# Fitting a nanobody to the helices of a phosphotransferase subunit

A histidine sits on a helix in this site, with an arginine nearby and a hydrophobic patch of methionine, isoleucine and phenylalanine alongside. They belong to the target, the lichenan-specific phosphotransferase enzyme IIA component from Bacillota. Every structure and outcome here was computed, and none was tested in the lab.

The target: MNGEEIMMQLILHGGNARGAAYEALDAAEEYDFTEAEKKLEEAHEEFVKGHKYQTELIQGQTESATPSFFMIHAQDHIMTAQAEIQLIKRMVTQLRKTESIEKRLEKLEKN

The starting nanobody: EVQLLESGGGEVQPGGSLRLSCAASGFTVSDYDMSWYRQAPGKQREWVSVILEDGTTLYAESVKGRFTISRDNAKNTLYLQMSSLRAEDTAVYYCAKEQRPRSGSGDLYWGQGTLVTVKP

A model of the two together, with the target as the first chain:
């Protein structure tokens, strides 16, 4: 697998990870936390696949080598996906609290 | 609305040539990294080629020297010129657009695909 193929694997797996993470958030916004956790597991699995390719790419370079702009672009897919996954996990936690609050309000409003 | 419409697939003999087209609408092709992927029956989708915003072209090792990616900005169309085709090139070929912003539906927007069959 040449370096360009490795960089395209970063884009593919980074995109898959981000897509699954946003699907988790969509599910959590409907209070479907079983589906949200399933999609977060999928996002993590895709991130791990991408990170393995990123490690191979880094290990193939000398310390003095200057990364290409395309390599930087490819890496930003996996790195930004990681950041968004972590933020989405926190948002899912807040949505669990939001559901609890809404259930308490519904009980109070019926009375 | 973003749309990608692939065409130009078909049956071809080994050693033959085909040109695939991907007509784009809802965005300007030259503003994005545009790529071709392919998926053979029972196999995972694999990258074939990319043309970057700046016009740089990159190719998977298996297609170097046989395939050429290009774009026609006036027609807003991405092309894949395939030559010296082999049986292992049989696949559904997809064009893909980098998504901006990157959210919700992943990092690539996919066309529906066009089938290329290289007869044994």
């Amino acid at each position: 697998m040449n370096g360009e193929e490795i960089m395209m694997q970063l884009i593919l797996h980074g995109g898959n990870a981000r897509g699954a993470a946003y699907e988790a958030l969509d599910a959590a916004e409907e209070y479907d936390f079983t589906e949200a956790e399933k999609k977060l597991e999928e996002a993590h699995e895709e991130f791990v696949k991408g990170h393995k390719y990123q490690t191979e790419l880094i290990q193939g370079q000398t310390e003095s080598a200057t990364p290409s702009f395309f390599m930087i672009h490819a890496q930003d897919h996996i790195m930004t996906a990681q950041a968004e996954i972590q933020l989405i996990k926190r948002m899912v936690t807040q949505l669990r609290k939001t559901e609890s609050i809404e259930k308490r309000l519904e009980k109070l409003e019926k009375n | 609305e973003v749309q990608l419409l692939e065409s130009g697939g078909g049956e071809v003999q080994p050693g033959g040539s085909l040109r695939l087209s991907c007509a784009a609408s809802g965005f300007t092709v030259s503003d994005y990294d545009m790529s071709w992927y392919r998926q053979a029956p029972g196999k995972q989708r694999e990258w074939v080629s990319v043309i970057l915003e700046d016009g740089t072209t990159l190719y998977a090792e298996s297609v170097k020297g046989r395939f050429t990616i290009s774009r026609d900005n006036a027609k807003n169309t991405l092309y894949l010129q395939m030559s010296s085709l082999r049986a292992e090139d049989t696949a559904v070929y997809y064009c893909a657009k980098e998504q901006r912003p990157r959210s919700g539906s992943g990092d690539l927007y996919w066309g529906q695909g066009t089938l290329v069959t290289v007869k044994p």

Numbering runs sequentially along each chain and follows no antibody scheme. Each round mutated the best design so far, called the reference, and was compared with it.

## CDR3 along the target helix

Round 1 tried L108→Y in the binder's CDR3 loop, and predicted affinity was lower. The leucine had rested against target I11. The tyrosine variant could not be placed reliably, so a poor fit for the larger ring is only a guess.

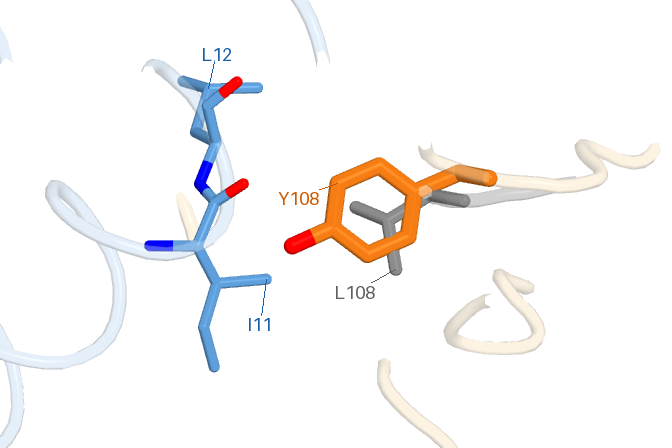
L108→Y is laid onto the earlier pose near target I11 and L12, with the old side chain gray, the new one orange and target residues blue. Here and below, any dashes link polar atoms that lie close in one sampled model; the discussion ignores those that don't recur across predictions.

In round 2, G104→A + G106→E lowered predicted affinity. Both CDR3 glycines had grazed the target near G19, and the variant had no dependable pose. Side chains may have crowded the helix or restricted the loop, but neither mutation was tested alone.

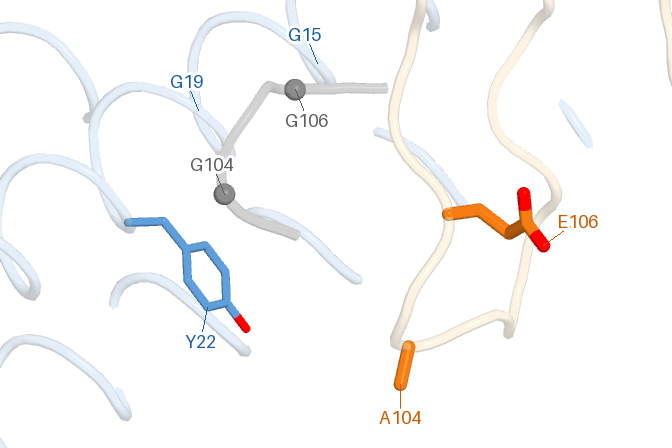
G104→A + G106→E is overlaid on the earlier pose beside target G15, G19 and Y22.

## CDR2 and the target's phenylalanine

Round 3 made L58→F, which raised predicted affinity and became the reference. Like the leucine, the phenylalanine lay against target E4 and F70, while neighboring binder Y59 gained a backbone hydrogen bond to target N2. A broad aromatic ring probably covered this surface more fully.

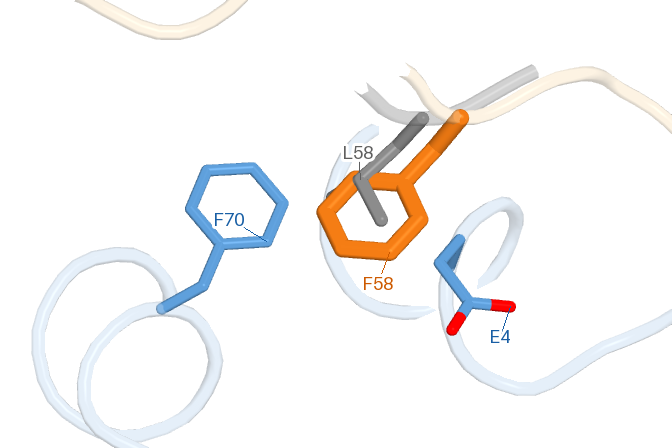
L58→F is shown with target E4 and F70.

## CDR3 and the polar patch

With S103→E in round 4, predicted affinity fell. The serine had only brushed target R18. Glutamate might seem a natural partner for arginine, but no reliable pose emerged to show such a pairing or explain the loss.

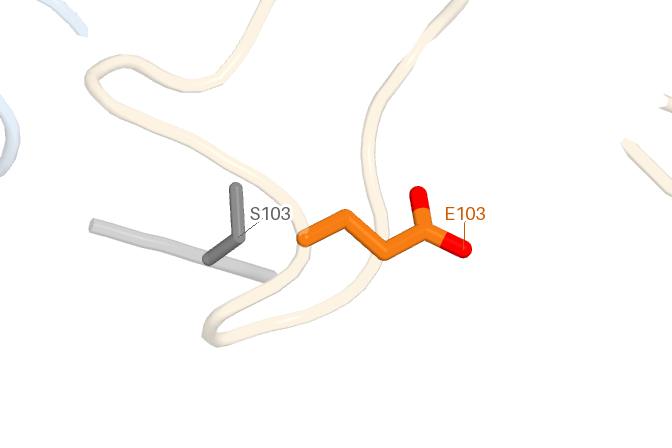
S103→E is shown with no target residue close enough to draw.

Round 5 combined E98→Y + D107→F, and predicted affinity was far lower. Binder E98 had hydrogen-bonded to target H73. Binder D107 had formed a salt bridge with target R18 and hydrogen bonds to H77 and the G15 backbone. The new pose was uncertain, though two aromatic rings would be unlikely to reproduce that polar network.

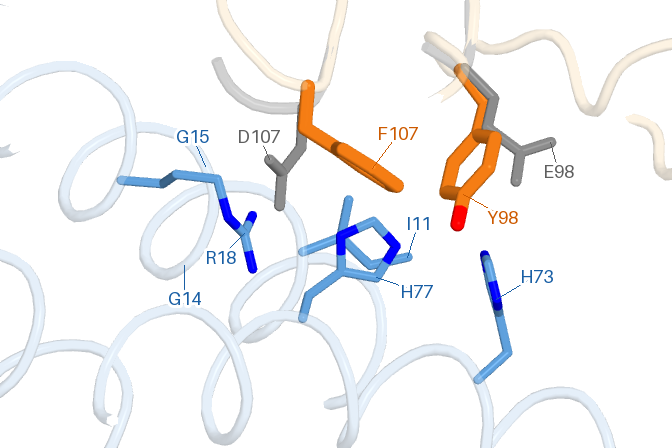
E98→Y + D107→F is laid onto the earlier pose near target G15, R18, H73 and H77.

G106→Y + D107→W, in round 6, gave lower predicted affinity. Large rings replaced the bonded aspartate and a glycine that had skimmed target G15 and G19. Helix glycines let a partner approach closely, so crowding is plausible, but the pose was too uncertain to confirm it.

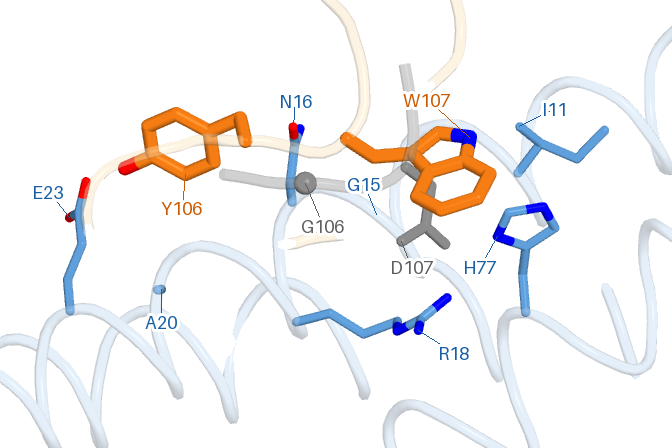
G106→Y + D107→W appears among target residues including G15, N16, R18 and H77.

Round 7 paired G106→Y + D107→Q, and predicted affinity dropped sharply. Glutamine can hydrogen-bond, but it is longer than aspartate and cannot form the salt bridge to target R18. Again there was no trustworthy pose, and keeping position 107 polar was not enough in this pairing.

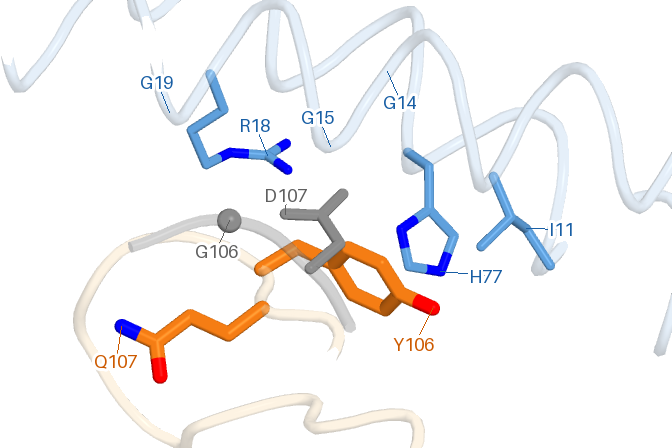
G106→Y + D107→Q is overlaid on the earlier pose near target G15, R18, G19 and H77.

## Position 58 in CDR2

Round 8 tested F58→G, and predicted affinity went down. Glycine removed the ring that had covered target E4 and F70, and the binder could not be placed with confidence. Together with round 3, this suggested that side-chain surface mattered here.

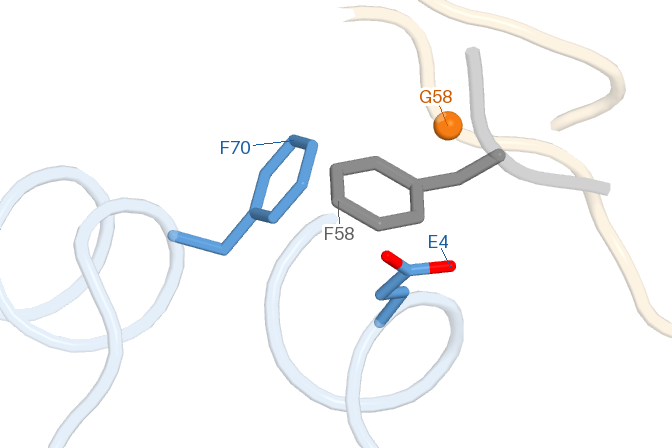
F58→G is shown beside target E4 and F70.

## CDR3 around the target's I11, R18 and H77

In round 9, R102→Q left predicted affinity about the same, and the reference was kept. The arginine had made a salt bridge with target D76 and hydrogen bonds to H77 and T80, but it also sat near the positive charge of target R18. Glutamine made no lasting contact, while binder E98 and D107 gained packing. Lost attraction and relieved repulsion may have roughly canceled.

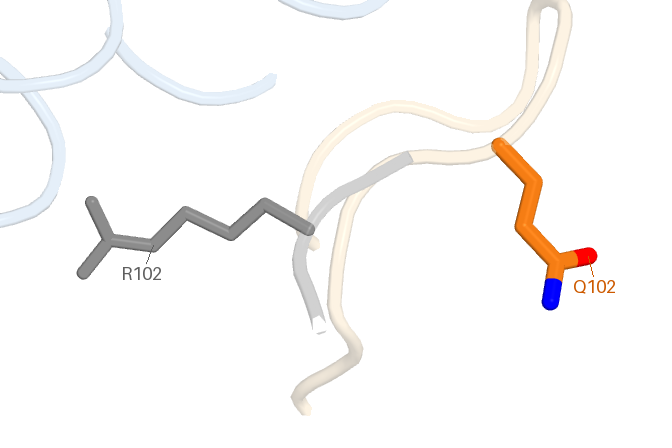
R102→Q is shown with the old binder laid onto the new pose and no target residue near enough to draw.

Round 10 introduced D107→S, and predicted affinity was higher, so the mutation was carried forward. Serine gave up the salt bridge to target R18 but kept a hydrogen bond to H77, and it nestled against target I11, bonding to its backbone.

Contacts changed along the loop as well. Binder E98 gained a hydrogen bond to target H77, and binder P101 settled against target G15 and R18. Binder R102 lost both its salt bridge and its close approach to target R18. The smaller side chain may have let CDR3 seat itself better.

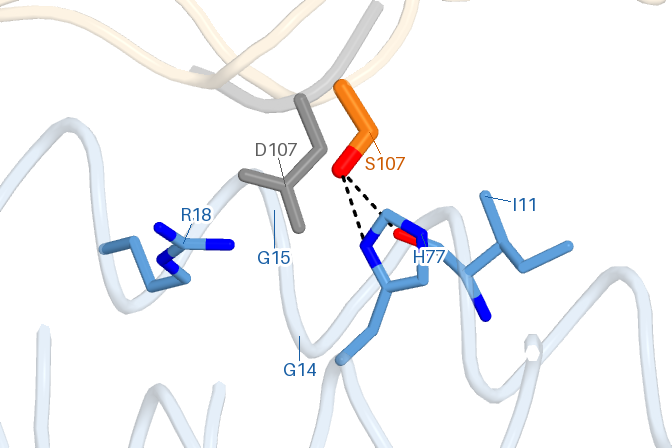
D107→S is shown with target I11, G14, G15, R18 and H77.

L108→V in round 11 brought a steep fall in predicted affinity. In the reference, this leucine had only glancing contact with target L12, and the valine variant had no reliable pose. The contacts did not explain so large an effect.

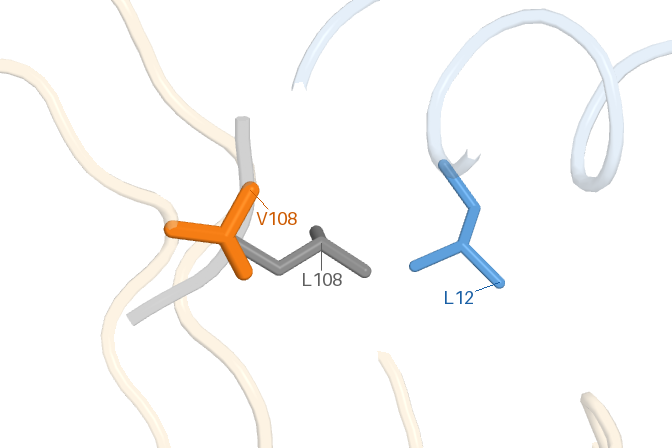
L108→V is laid onto the earlier pose next to target L12.

Round 12 made S107→N, and predicted affinity was much lower. Asparagine kept the hydrogen bonds to target I11 and H77 and added one to R18. However, binder P101 lost its packing against target G15, and binder S103 lost contacts with target Y22 and E23. The larger residue seems to have bonded well locally at the expense of the rest of the loop.

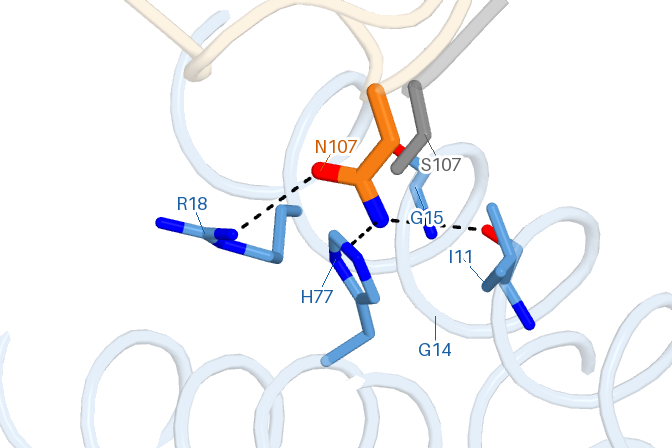
S107→N appears with target I11, G14, G15, R18 and H77.

## The hydrophobic patch

Round 13 tried L52→H in CDR2, which cut predicted affinity substantially. Histidine still touched target F70, as leucine had, and added a hydrogen bond to target E4. That bond probably could not repay the cost of putting a polar ring into a nonpolar contact.

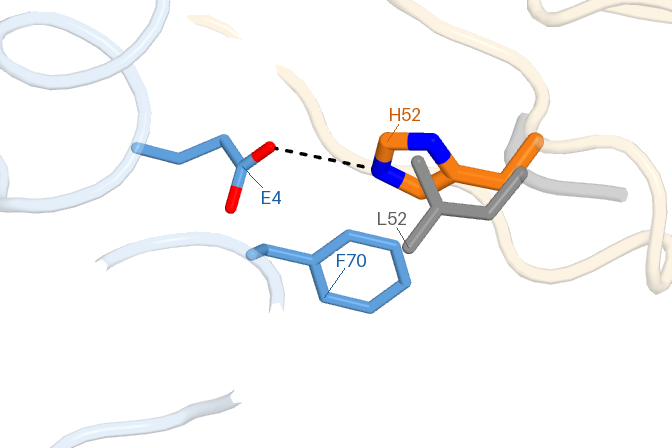
L52→H is shown with target E4 and F70.

After L108→W in round 14, predicted affinity was far lower. No dependable pose showed what replaced the leucine's light touch on target L12. With tyrosine, valine and tryptophan all ranking below it, leucine may have been supporting the shape of CDR3.

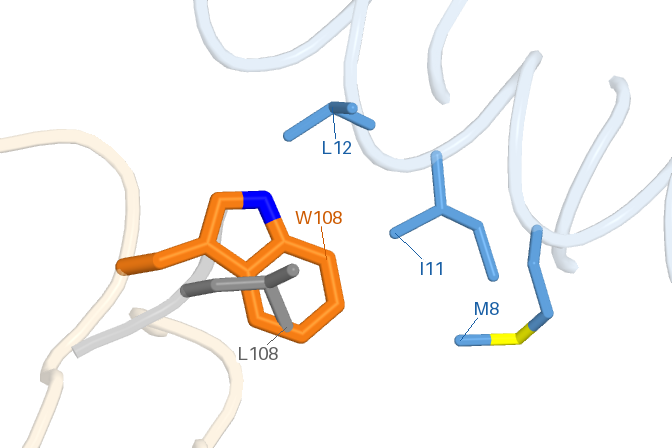
L108→W is overlaid on the earlier pose near target M8, I11 and L12.

## The CDR3 tip and CDR1

Round 15 tested S103→H, and predicted affinity declined steeply. In the reference, the serine lay against target Y22 and hydrogen-bonded to D26 and the E23 backbone. Histidine held on to D26 alone. The backbone bond between binder G104 and target G19 also disappeared, along with some packing by binder P101 and S107, suggesting that the ring displaced the loop.

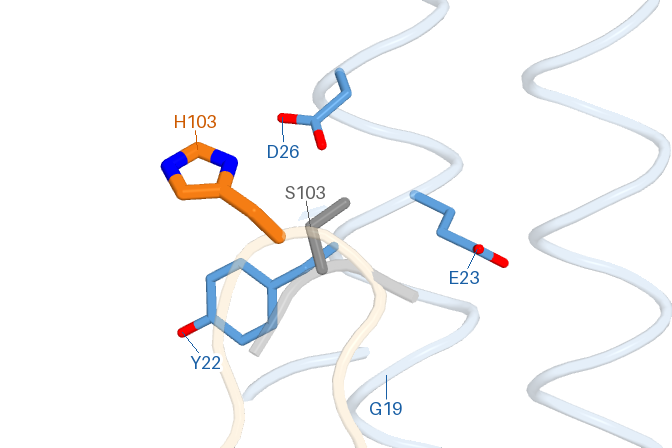
S103→H is shown with target G19, Y22, E23 and D26.

Round 16 combined D33→L + S105→T, and predicted affinity was far higher, making this the reference. In CDR1, the aspartate had lightly touched target F70 and H73, and leucine extended that light contact to M8 and I11. Threonine grazed target G15 and G19 just as serine had.

Elsewhere, binder V50 gained packing against target F70, binder E98 did so against target H77, and binder S107 bonded to the target's G15 backbone. Removing a charge beside the hydrophobic patch is a plausible explanation, but the two mutations were never separated.

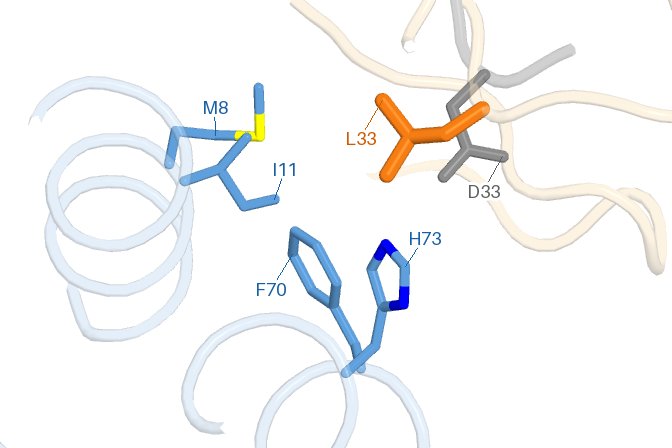
D33→L is shown with target M8, I11, F70 and H73.

In round 17, S103→D gave much lower predicted affinity. Aspartate kept none of the serine's contacts with target Y22, E23 and D26, and binder G104 again lost its bond to target G19. Repulsion from the two acidic target residues may have contributed, although the histidine result suggested that fit mattered too.

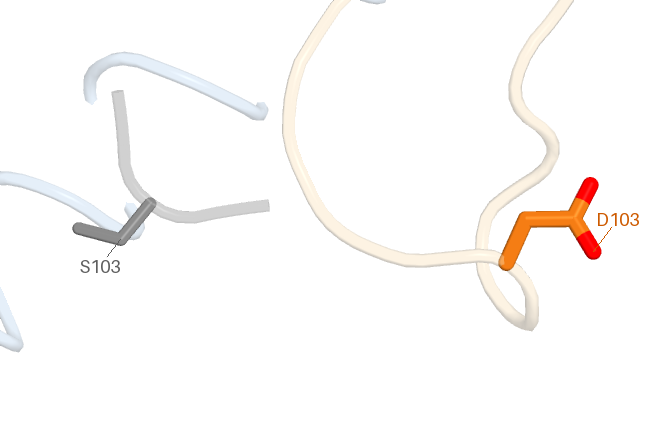
S103→D is shown with the old binder laid onto the new pose and no target residue within drawing range.

## The interface as a whole

The best design came from round 16 and carried D33→L + L58→F + S105→T + D107→S. Its predicted affinity was far higher than that of the start, and its interface was modeled with confidence.

Its sequence: EVQLLESGGGEVQPGGSLRLSCAASGFTVSDYLMSWYRQAPGKQREWVSVILEDGTTFYAESVKGRFTISRDNAKNTLYLQMSSLRAEDTAVYYCAKEQRPRSGTGSLYWGQGTLVTVKP

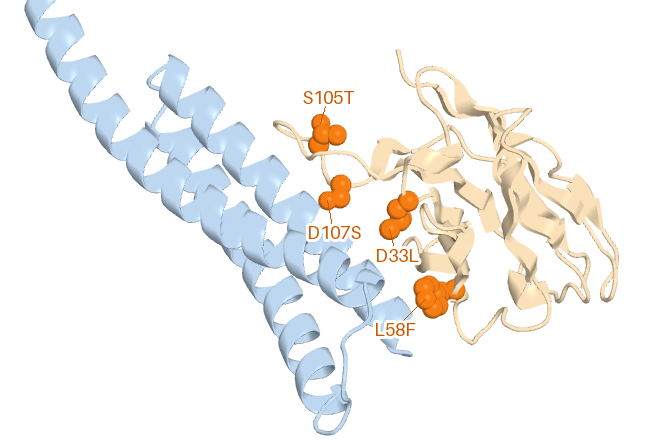
The whole complex has the target in pale blue and the binder in pale orange, with side chains that differ from the start as orange spheres.

The predictions favor a nonpolar binder surface over target M8 and F70. Framework Y37 and W47 supplied it together with V50, L52 and F58 in CDR2, while binder Y59 and E61 hydrogen-bonded to target N2. An aromatic ring did best at position 58, and leucine outranked histidine at 52. Binder L33 and T105 were favored as a pair.

In CDR3, the predictions favor a loop lying close along the helix. That meant small hydroxyl side chains at 103 and 107, a backbone bond from G104, and E98 reaching target H73 and H77. Leucine was preferred at 108 despite little contact, whereas R102 was replaceable by glutamine.

They argue against larger or acidic residues at 103 and 107, and against the tested combinations that replaced the loop's glycines. They also caution against chasing a single hydrogen bond, since binder H52 and N107 each added one and both had far lower predicted affinity.